Client: The binder, a nanobody, covers a patch of the ribonuclease P protein component from Chloroflexota where a helix face meets neighbouring strands, greasy in the middle and edged with positive charge. Here are the two chains, each numbered straight along the sequence shown.
Target sequence: MQSRFRLSEDKRFAEIHREGLSVANRLLVVRVLQNGLSHNRYAFMVSKRLGNAVTRNKIRRRLREVVRNTRVTTGWDAVFIVRKGAEFADFTALRQSAQNVLDRANILDEHSEKETL
Starting binder: DVQLVESGGGLVQPGGSLRLSCAYSGSIYSGSWMDWYRQAPGKERELVAGIPLRGPLSADSTNYADSVKGRFTISRDSAKNTVYLQMNSLKPEDTAVYYCNAEIFYFFKPYDYWGQGTQVTVSS

Modelled complex:
């Protein structure tokens, strides 16, 4: 994922923690907050309890791939927090989990007329 | 800190029912999750069911171990800060100490909290 699509600023993480909407399922939590930009920014929090660096980077890489191939509404910061058990999930399970929390956060872009209100 | 207290365990005959409760206190954030685990003598602790502590519920919000699907139901009462595990059609194989476990994400770091457990014994 290119650097402009990455969240890295501590002040912004504090805002997302304080003000973001959180959605959870078995494998993931997502916290989302509008950013006012013309693009989305992402962070993937993978705890050291989930494995060594190879295992954690594999989870991050898979989630980056899911996000890259998912049509998310523009102007959102999203922090994915990986829950225990995700280290044993295959790619299909992670993709379905990520799409589920993004859908329930109401930030998926369907590109039909948006009557989501 | 989060504190968890299980209750509702006991002795029951095969085919019977019990309802376990997990009362929680402390700071609960959006995205927090509650699991029931169980551990039988000589076995590893295993996941039984899970539910989010906040937000709307749908059929895909909860999960169950294959061994309990159709027999156990996880639910919550947010006004009472309590999660329930309704256990029907109990079998001797369900005999275990049942633990509730909360996974709380504070500032994107995970914290796990465990109750002390409640004994369920399925025996004639």
């Amino acid at each position: 994922m290119q650097s402009r699509f990455r969240l890295s600023e501590d002040k912004r993480f504090a805002e997302i923690h304080r003000e973001g909407l959180s959605v959870a399922n078995r494998l993931l939590v997502v916290r989302v907050l509008q950013n006012g930009l013309s693009h989305n920014r992402y962070a993937f929090m993978v705890s050291k309890r989930l494995g060594n660096a190879v295992t954690r980077n594999k989870i991050r890489r898979r989630l980056r791939e899911v996000v890259r191939n998912t049509r998310v509404t523009t102007g959102w910061d999203a922090v994915f927090i990986v829950r225990k058990g995700a280290e044993f999930a295959d790619f299909t399970a992670l993709r379905q989990s990520a799409q589920n929390v993004l859908d329930r956060a109401n930030i998926l872009d369907e590109h039909s007329e948006k009557e989501t209100l | 800190d989060v504190q968890l207290v299980e209750s509702g365990g006991g002795l029951v005959q095969p085919g019977g029912s019990l309802r376990l409760s997990c009362a929680y206190s402390g700071s609960i954030y959006s995205g927090s999750w509650m699991d029931w685990y169980r551990q039988a003598p000589g076995k590893e602790r295993e996941l039984v069911a899970g539910i989010p502590l906040r937000g709307p519920l749908s059929a895909d919000s909860t999960n169950y171990a294959d061994s309990v699907k159709g027999r156990f139901t996880i639910s919550r009462d947010s006004a009472k800060n309590t999660v329930y595990l309704q256990m029907n059609s109990l079998k001797p194989e369900d005999t275990a100490v049942y633990y509730c476990n909360a996974e709380i994400f504070y500032f994107f770091k995970p914290y796990d909290y465990w109750g002390q457990g409640t004994q369920v014994t399925v025996s004639s």
What holds them together at the outset?

Consultant: Mostly the binder's third loop, CDR3. Its Phe108 fills the greasy centre, against the target's Phe13, Ile16, His17, Arg31, Met45, Val79 and Ile81. Phe107 packs on Ala14 and His17, and Phe105 on Val29, Ile81 and Arg83. At the charged edge, Glu103 forms salt bridges with Arg49 and Arg83, Asp112 with Arg49 and Lys84, and Asp35 with Arg83. Trp33, in CDR1, covers Ala24, Asn25, Arg26 and Arg83. Structures and binding effects alike are computed, by modelling each interface and scoring the model; nothing here is measured.

Client: The first step makes three changes: S30Y in CDR1, and F108N and P110L in CDR3. How does that fare?

Consultant: It underperforms sharply in silico, so the starting design stays the best design so far. Ser30 only grazes the target's Ser22 and Arg31, Pro110 packs on Ser47 and Arg49, and Phe108 fills the centre. The model gives none of the three replacements a reliable position. A likely contributor is polar Asn108 replacing an aromatic ring among greasy residues, but the changes came together and can't be separated.

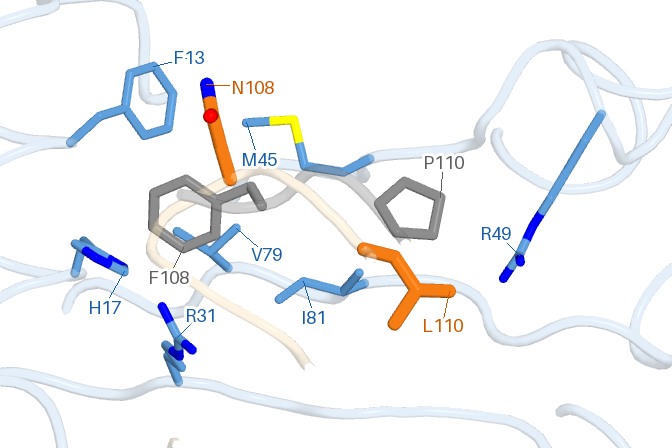
Binder changes F108N and P110L laid onto the earlier design's pose, with old side chains in gray, new ones in orange and target residues Phe13, His17, Arg31, Met45, Arg49, Val79 and Ile81 in blue. These views use one predicted model apiece and draw its polar contacts as dashes; the discussion ignores those that don't recur across predictions.

Client: Next, E103Q, F105D and F108M, all in CDR3?

Consultant: The modelled interface deteriorates badly, and none of these changes is kept. Glu103 had its salt bridges to Arg49 and Arg83, plus a side-chain hydrogen bond to the backbone of Lys84. Gln103 has no charge to offer those arginines, and Asp105 puts a charge where Phe105 packed on Val29 and Ile81. Either could plausibly hurt, but the new side chains have no dependable placement, so the blame can't be divided.

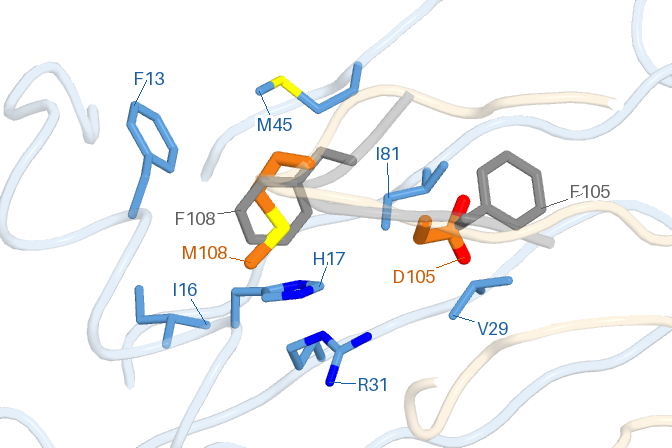
Binder changes F108M and F105D near target residues Phe13, Ile16, His17, Val29, Arg31, Met45 and Ile81.

Client: Then F105M alone?

Consultant: It falls far behind in silico, and Phe105 stays. Met105 still packs on Val29 and Ile81 but gives up Arg83. Losing the flat aromatic face beside that arginine may matter, though one lost contact seems little to account for so large a drop.

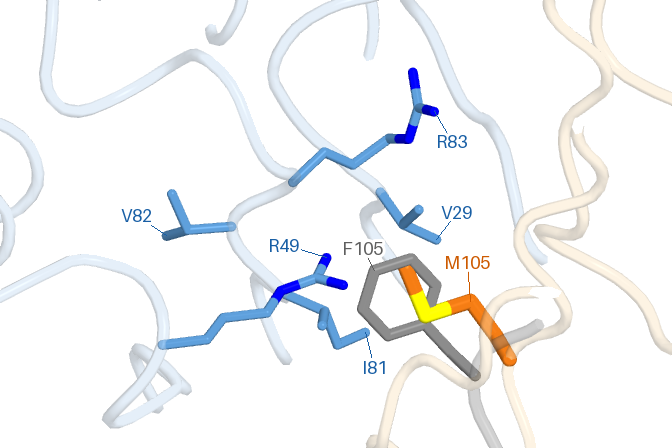
Binder change F105M near target residues Val29, Arg49, Ile81, Val82 and Arg83.

Client: The next step combines N101R, E103D and Y106W in CDR3.

Consultant: That one underperforms by a wide margin, and the best design so far is still the starting one. Asn101 hydrogen-bonds to Lys84, Glu103 holds the arginines, and Tyr106 lightly touches His17. No replacement is placed with confidence. Arg101 would bring positive charge towards Lys84, a plausible source of repulsion; Asp103 keeps its charge on a shorter side chain. The trio gives no verdict on Trp106 by itself.

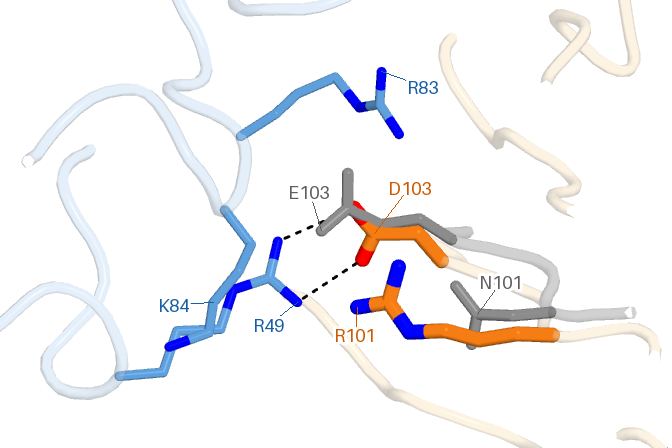
Binder changes E103D and N101R near target residues Arg49, Arg83 and Lys84.

Client: What about Y106W with P110L?

Consultant: This pair outperforms in silico, a plain gain, and both changes carry forward. Trp106 touches His17 as lightly as Tyr106 did. Leu110 moves its packing from Ser47 and Arg49 to Ile81 and Arg83. Nearby, Glu103 adds a salt bridge to Lys84 while losing its hydrogen bond to that residue's backbone, Phe105 exchanges Arg83 for Arg31, and Ser30's side chain hydrogen-bonds to the backbone of Ser22. Greasy Leu110 against Ile81 probably helps, but the two changes aren't tested apart.

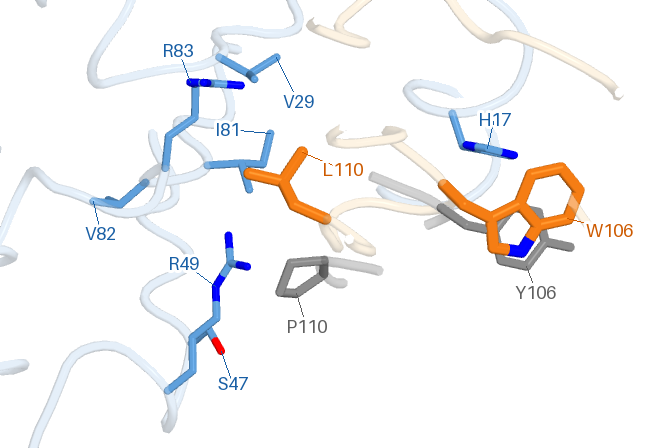
Binder changes P110L and Y106W near target residues His17, Val29, Ser47, Arg49, Ile81, Val82 and Arg83.

Client: On that new background, G31A in CDR1 with N101H and F107V in CDR3?

Consultant: The modelled interface deteriorates severely, and all three are dropped. Gly31 sits lightly against Ser22, Ala24 and Val29; Asn101 bonds to Lys84; Phe107 packs on Ala14 and His17. None of the new side chains settles into a trustworthy pose. Val107 is smaller and lacks the ring, so it may cover the helix less well, but that is only one of three candidates.

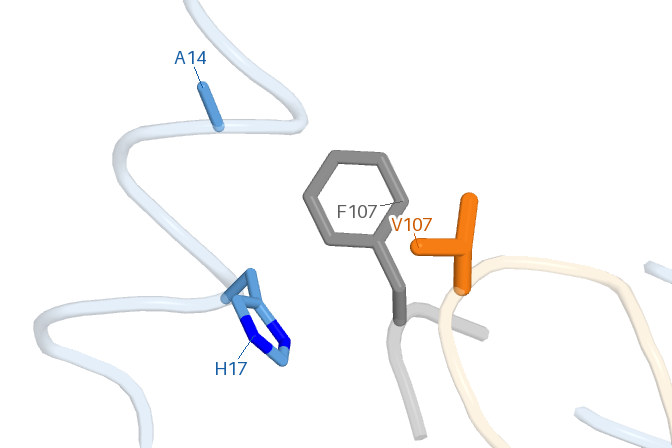
Binder change F107V laid onto the earlier design's pose, near target residues Ala14 and His17.

Client: And N101W with F107N?

Consultant: It underperforms, plainly but less drastically, so the best design so far is unchanged. Trp101 loses the hydrogen bond to Lys84 and only brushes Arg83. Asn107 keeps His17 but drops Ala14. The salt bridges from Asp35 to Arg83 and from Glu103 to Lys84 also vanish, as does Tyr37's packing on Lys84. New packing by Leu47 on Arg26 and by Phe105 on Ser22 doesn't make up for it. The lost charge pairs are a reasonable explanation, whichever change caused them.

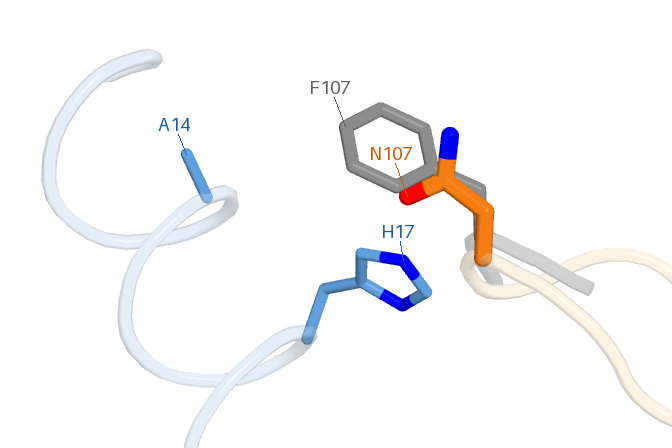
Binder change F107N near target residues Ala14 and His17.

Client: Now G31P and F107L together.

Consultant: A steep loss in silico; neither is adopted. Pro31 replaces the glycine near Ser22, Ala24 and Val29, and Leu107 replaces the ring on Ala14 and His17. Leu107 is still greasy, so lost aromaticity may count, or the trouble may lie with Pro31. With neither confidently posed, the model can't say.

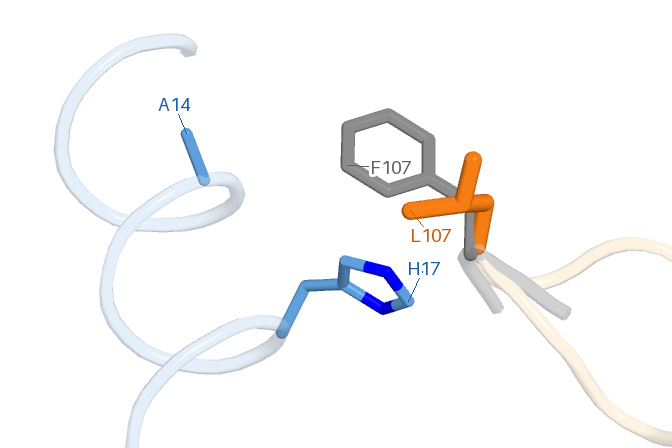
Binder change F107L laid onto the earlier design's pose, near target residues Ala14 and His17.

Client: Next come G31E, F107E and L110M.

Consultant: The design drops far below the best so far, which keeps Gly31, Phe107 and Leu110. Those three touch the strand edge, the helix, and Ile81 with Arg83, in that order. No new side chain has a firm placement. Glu107 would set a charge where a ring packed on Ala14, a probable cost, though Glu31 and Met110 are equally untested alone.

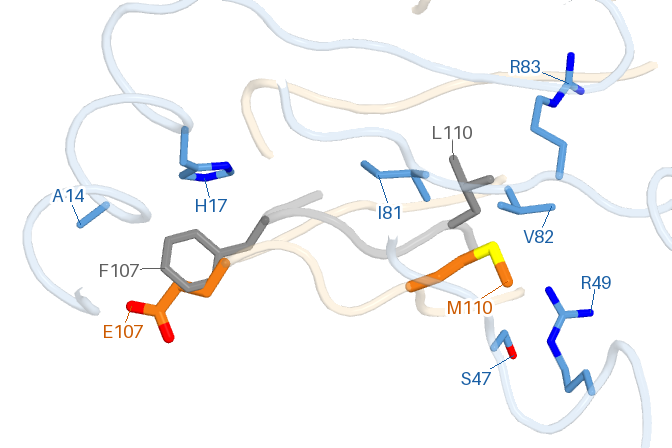
Binder changes L110M and F107E near target residues Ala14, His17, Ser47, Arg49, Ile81, Val82 and Arg83.

Client: E103Q and F108M again, this time without a change at 105?

Consultant: Again the modelled interface deteriorates greatly, and both are rejected. This time the contacts are readable. Gln103 swaps three salt bridges, to Arg49, Arg83 and Lys84, for a hydrogen bond to Arg83 and packing on Lys84. Met108 keeps Ile16, His17, Arg31 and Val79 but loses Phe13, Met45 and Ile81. Less charge pairing and a thinner greasy core both fit the result.

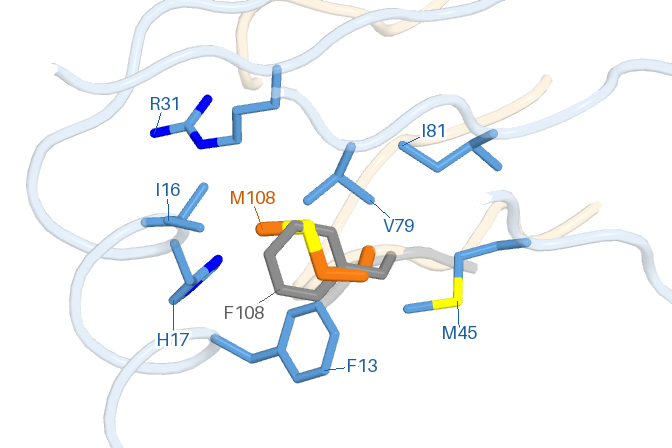
Binder change F108M near target residues Phe13, Ile16, His17, Arg31, Met45, Val79 and Ile81.

Client: How about S30I, N101L and F108L?

Consultant: Far worse in silico, so nothing carries over. Ser30 and Asn101 each had a hydrogen bond, to the backbone of Ser22 and to Lys84, that greasy side chains can't make. Leu108 is smaller than the phenylalanine at the centre. Any of these could contribute; the model shows no reliable pose for the replacements.

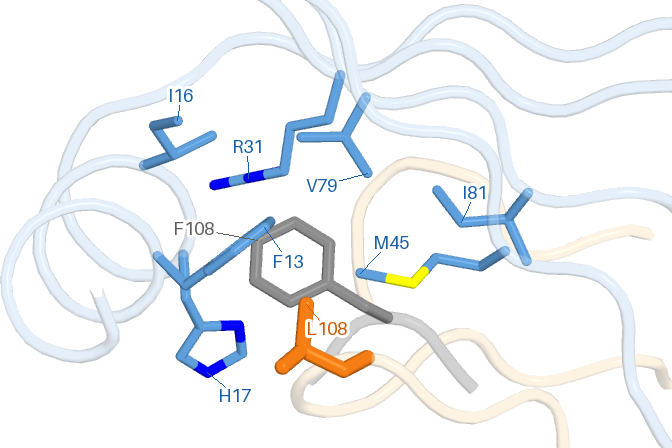
Binder change F108L laid onto the earlier design's pose, near target residues Phe13, Ile16, His17, Arg31, Met45, Val79 and Ile81.

Client: G31S by itself, then. It is a small change.

Consultant: Small, yet it underperforms heavily, and Gly31 stays. Ser31 packs on Val29, and Glu103 regains its hydrogen bond to the backbone of Lys84, while Ser30 loses its bond to the backbone of Ser22. Those contacts don't explain a drop of this size. The most one can say is that position 31 looks sensitive even to a small side chain.

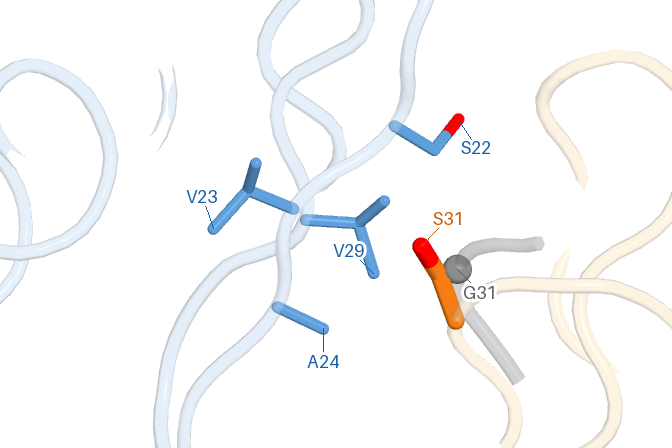
Binder change G31S near target residues Ser22, Val23, Ala24 and Val29.

Client: And F105V, given that Phe105 packs on Val29, Arg31 and Ile81?

Consultant: It outperforms in silico, a plain improvement, and Val105 joins the best design so far. Val105 itself does less, lightly touching Val29 and Ile81. The gain appears in CDR1, where Tyr29 now packs on His17 and hydrogen-bonds to both its side chain and its backbone; Ser30 loses its bond to Ser22. Perhaps the smaller residue lets Tyr29 engage. Met105 failed earlier on a different background, so the two results aren't a strict comparison.

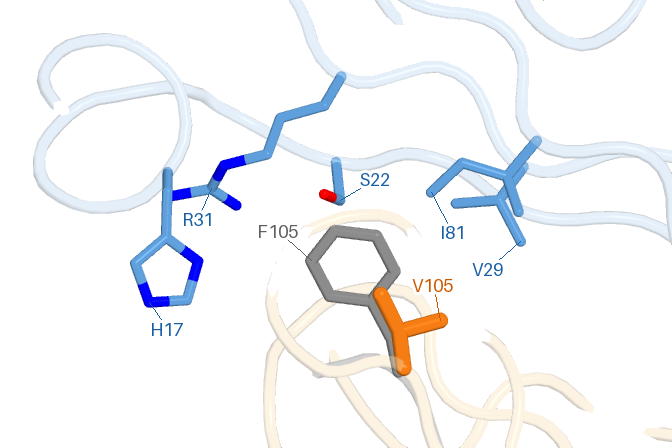
Binder change F105V near target residues His17, Ser22, Val29, Arg31 and Ile81.

Client: What if W33E places an acid beside Arg83?

Consultant: The modelled interface deteriorates sharply, and Trp33 is retained. Glu33 does form a salt bridge with Arg83, but the packing on Ala24, Asn25 and Arg26 goes, and so do all of Tyr29's newly gained contacts with His17. One added charge pair seemingly doesn't repay those losses.

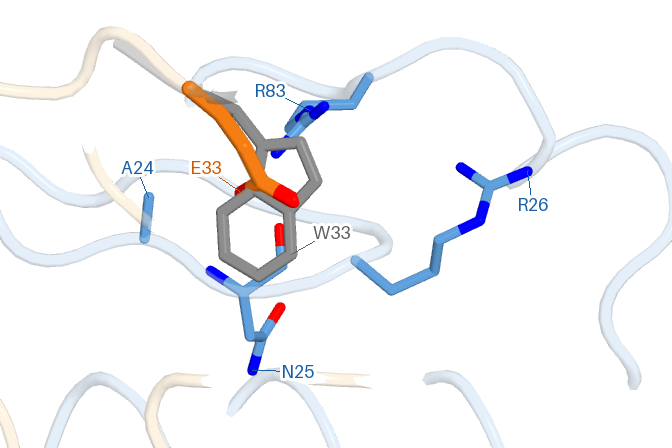
Binder change W33E near target residues Ala24, Asn25, Arg26 and Arg83.

Client: G31W, the largest side chain at that position?

Consultant: It lands far below the best design so far, which is left alone. Gly31 rests lightly on Ser22, Ala24 and Val29, and the model finds no secure place for Trp31. Sheer bulk at a close contact is the likely problem.

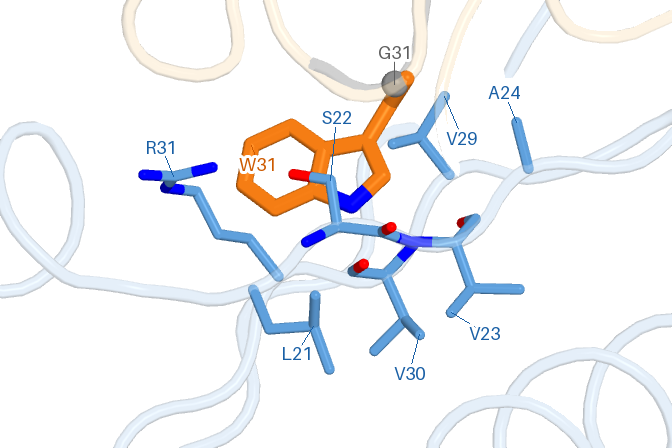
Binder change G31W laid onto the earlier design's pose, near target residues Leu21, Ser22, Val23, Ala24, Val29, Val30 and Arg31.

Client: Now W33T with N101Q.

Consultant: It roughly ties in silico, so the changes aren't carried forward. Thr33 leaves Ala24, Asn25 and Arg26 but packs on and hydrogen-bonds to Arg83. Gln101 keeps the bond to Lys84, and Asp60 adds packing on Arg104. These polar contacts may offset the lost tryptophan packing, which therefore looks helpful but replaceable.

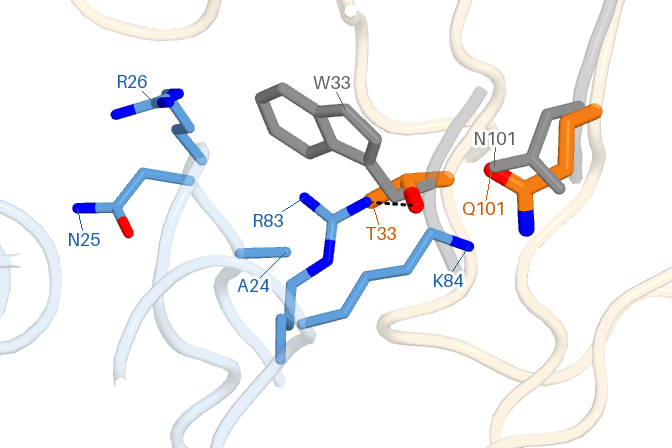
Binder changes W33T and N101Q near target residues Ala24, Asn25, Arg26, Arg83 and Lys84.

Client: And Y29F, S30G and P56H, the last in CDR2?

Consultant: Together they outperform, another plain gain, and all three are kept. Tyr29 had packed on His17 and Arg31 and hydrogen-bonded to both; Phe29 keeps only the packing. Gly30 makes a hydrogen bond to Ser22 through its own backbone, where Ser30 had merely grazed Ser22 and Arg31. Position 56 has no steady target contact before or after. The Gly30 bond may help, but the contacts don't show which change matters most.

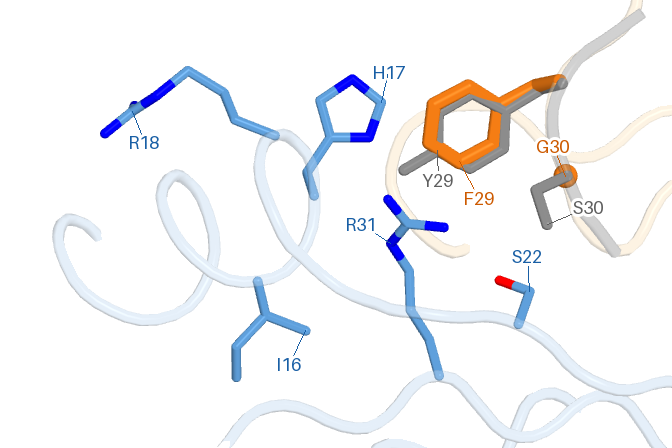
Binder changes Y29F and S30G near target residues Ile16, His17, Arg18, Ser22 and Arg31.

Client: So where does the design end up?

Consultant: This last version is the overall best, predicted to be far better than the start. It carries Y29F, S30G, P56H, F105V, Y106W and P110L.
Final binder: DVQLVESGGGLVQPGGSLRLSCAYSGSIFGGSWMDWYRQAPGKERELVAGIPLRGHLSADSTNYADSVKGRFTISRDSAKNTVYLQMNSLKPEDTAVYYCNAEIVWFFKLYDYWGQGTQVTVSS

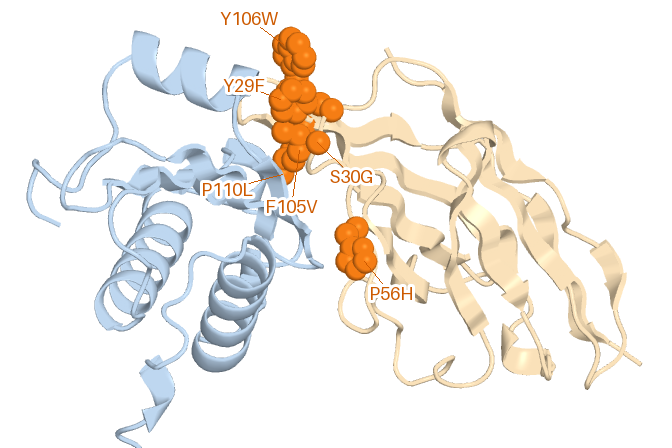
The whole final complex, with the target in pale blue, the binder in pale orange and the side chains that differ from the start as orange spheres.

Client: What, then, does this target want from a binder?

Consultant: The predictions favor a greasy, aromatic centre with acids around it. Keep Phe108 in the pocket lined by Phe13, Ile16, Met45, Val79 and Ile81, and Phe107 on Ala14 and His17. Every replacement tried at either position lost, though always alongside other changes.

Keep Glu103 facing Arg49, Arg83 and Lys84; Gln and Asp appeared only in losing combinations. Asp35 and Asp112 also pair with this positive edge, but were never varied. At 101, a side chain that can hydrogen-bond to Lys84 suits: Asn works, and Gln held level alongside W33T.

Leave position 31 as glycine. Ser and Trp each failed there alone, and Ala, Pro and Glu failed in company. At 105, favor compact Val over Met or Asp, bearing in mind the differing backgrounds. At 33, Trp serves well and Thr may do, but Glu is disfavored despite its salt bridge.

Trp106 with Leu110, and Phe29 with Gly30 and His56, are favored as sets, not as proven individual gains. Above all, avoid polar or charged side chains in the greasy centre, and avoid giving up the acids that face the target's arginines and lysine.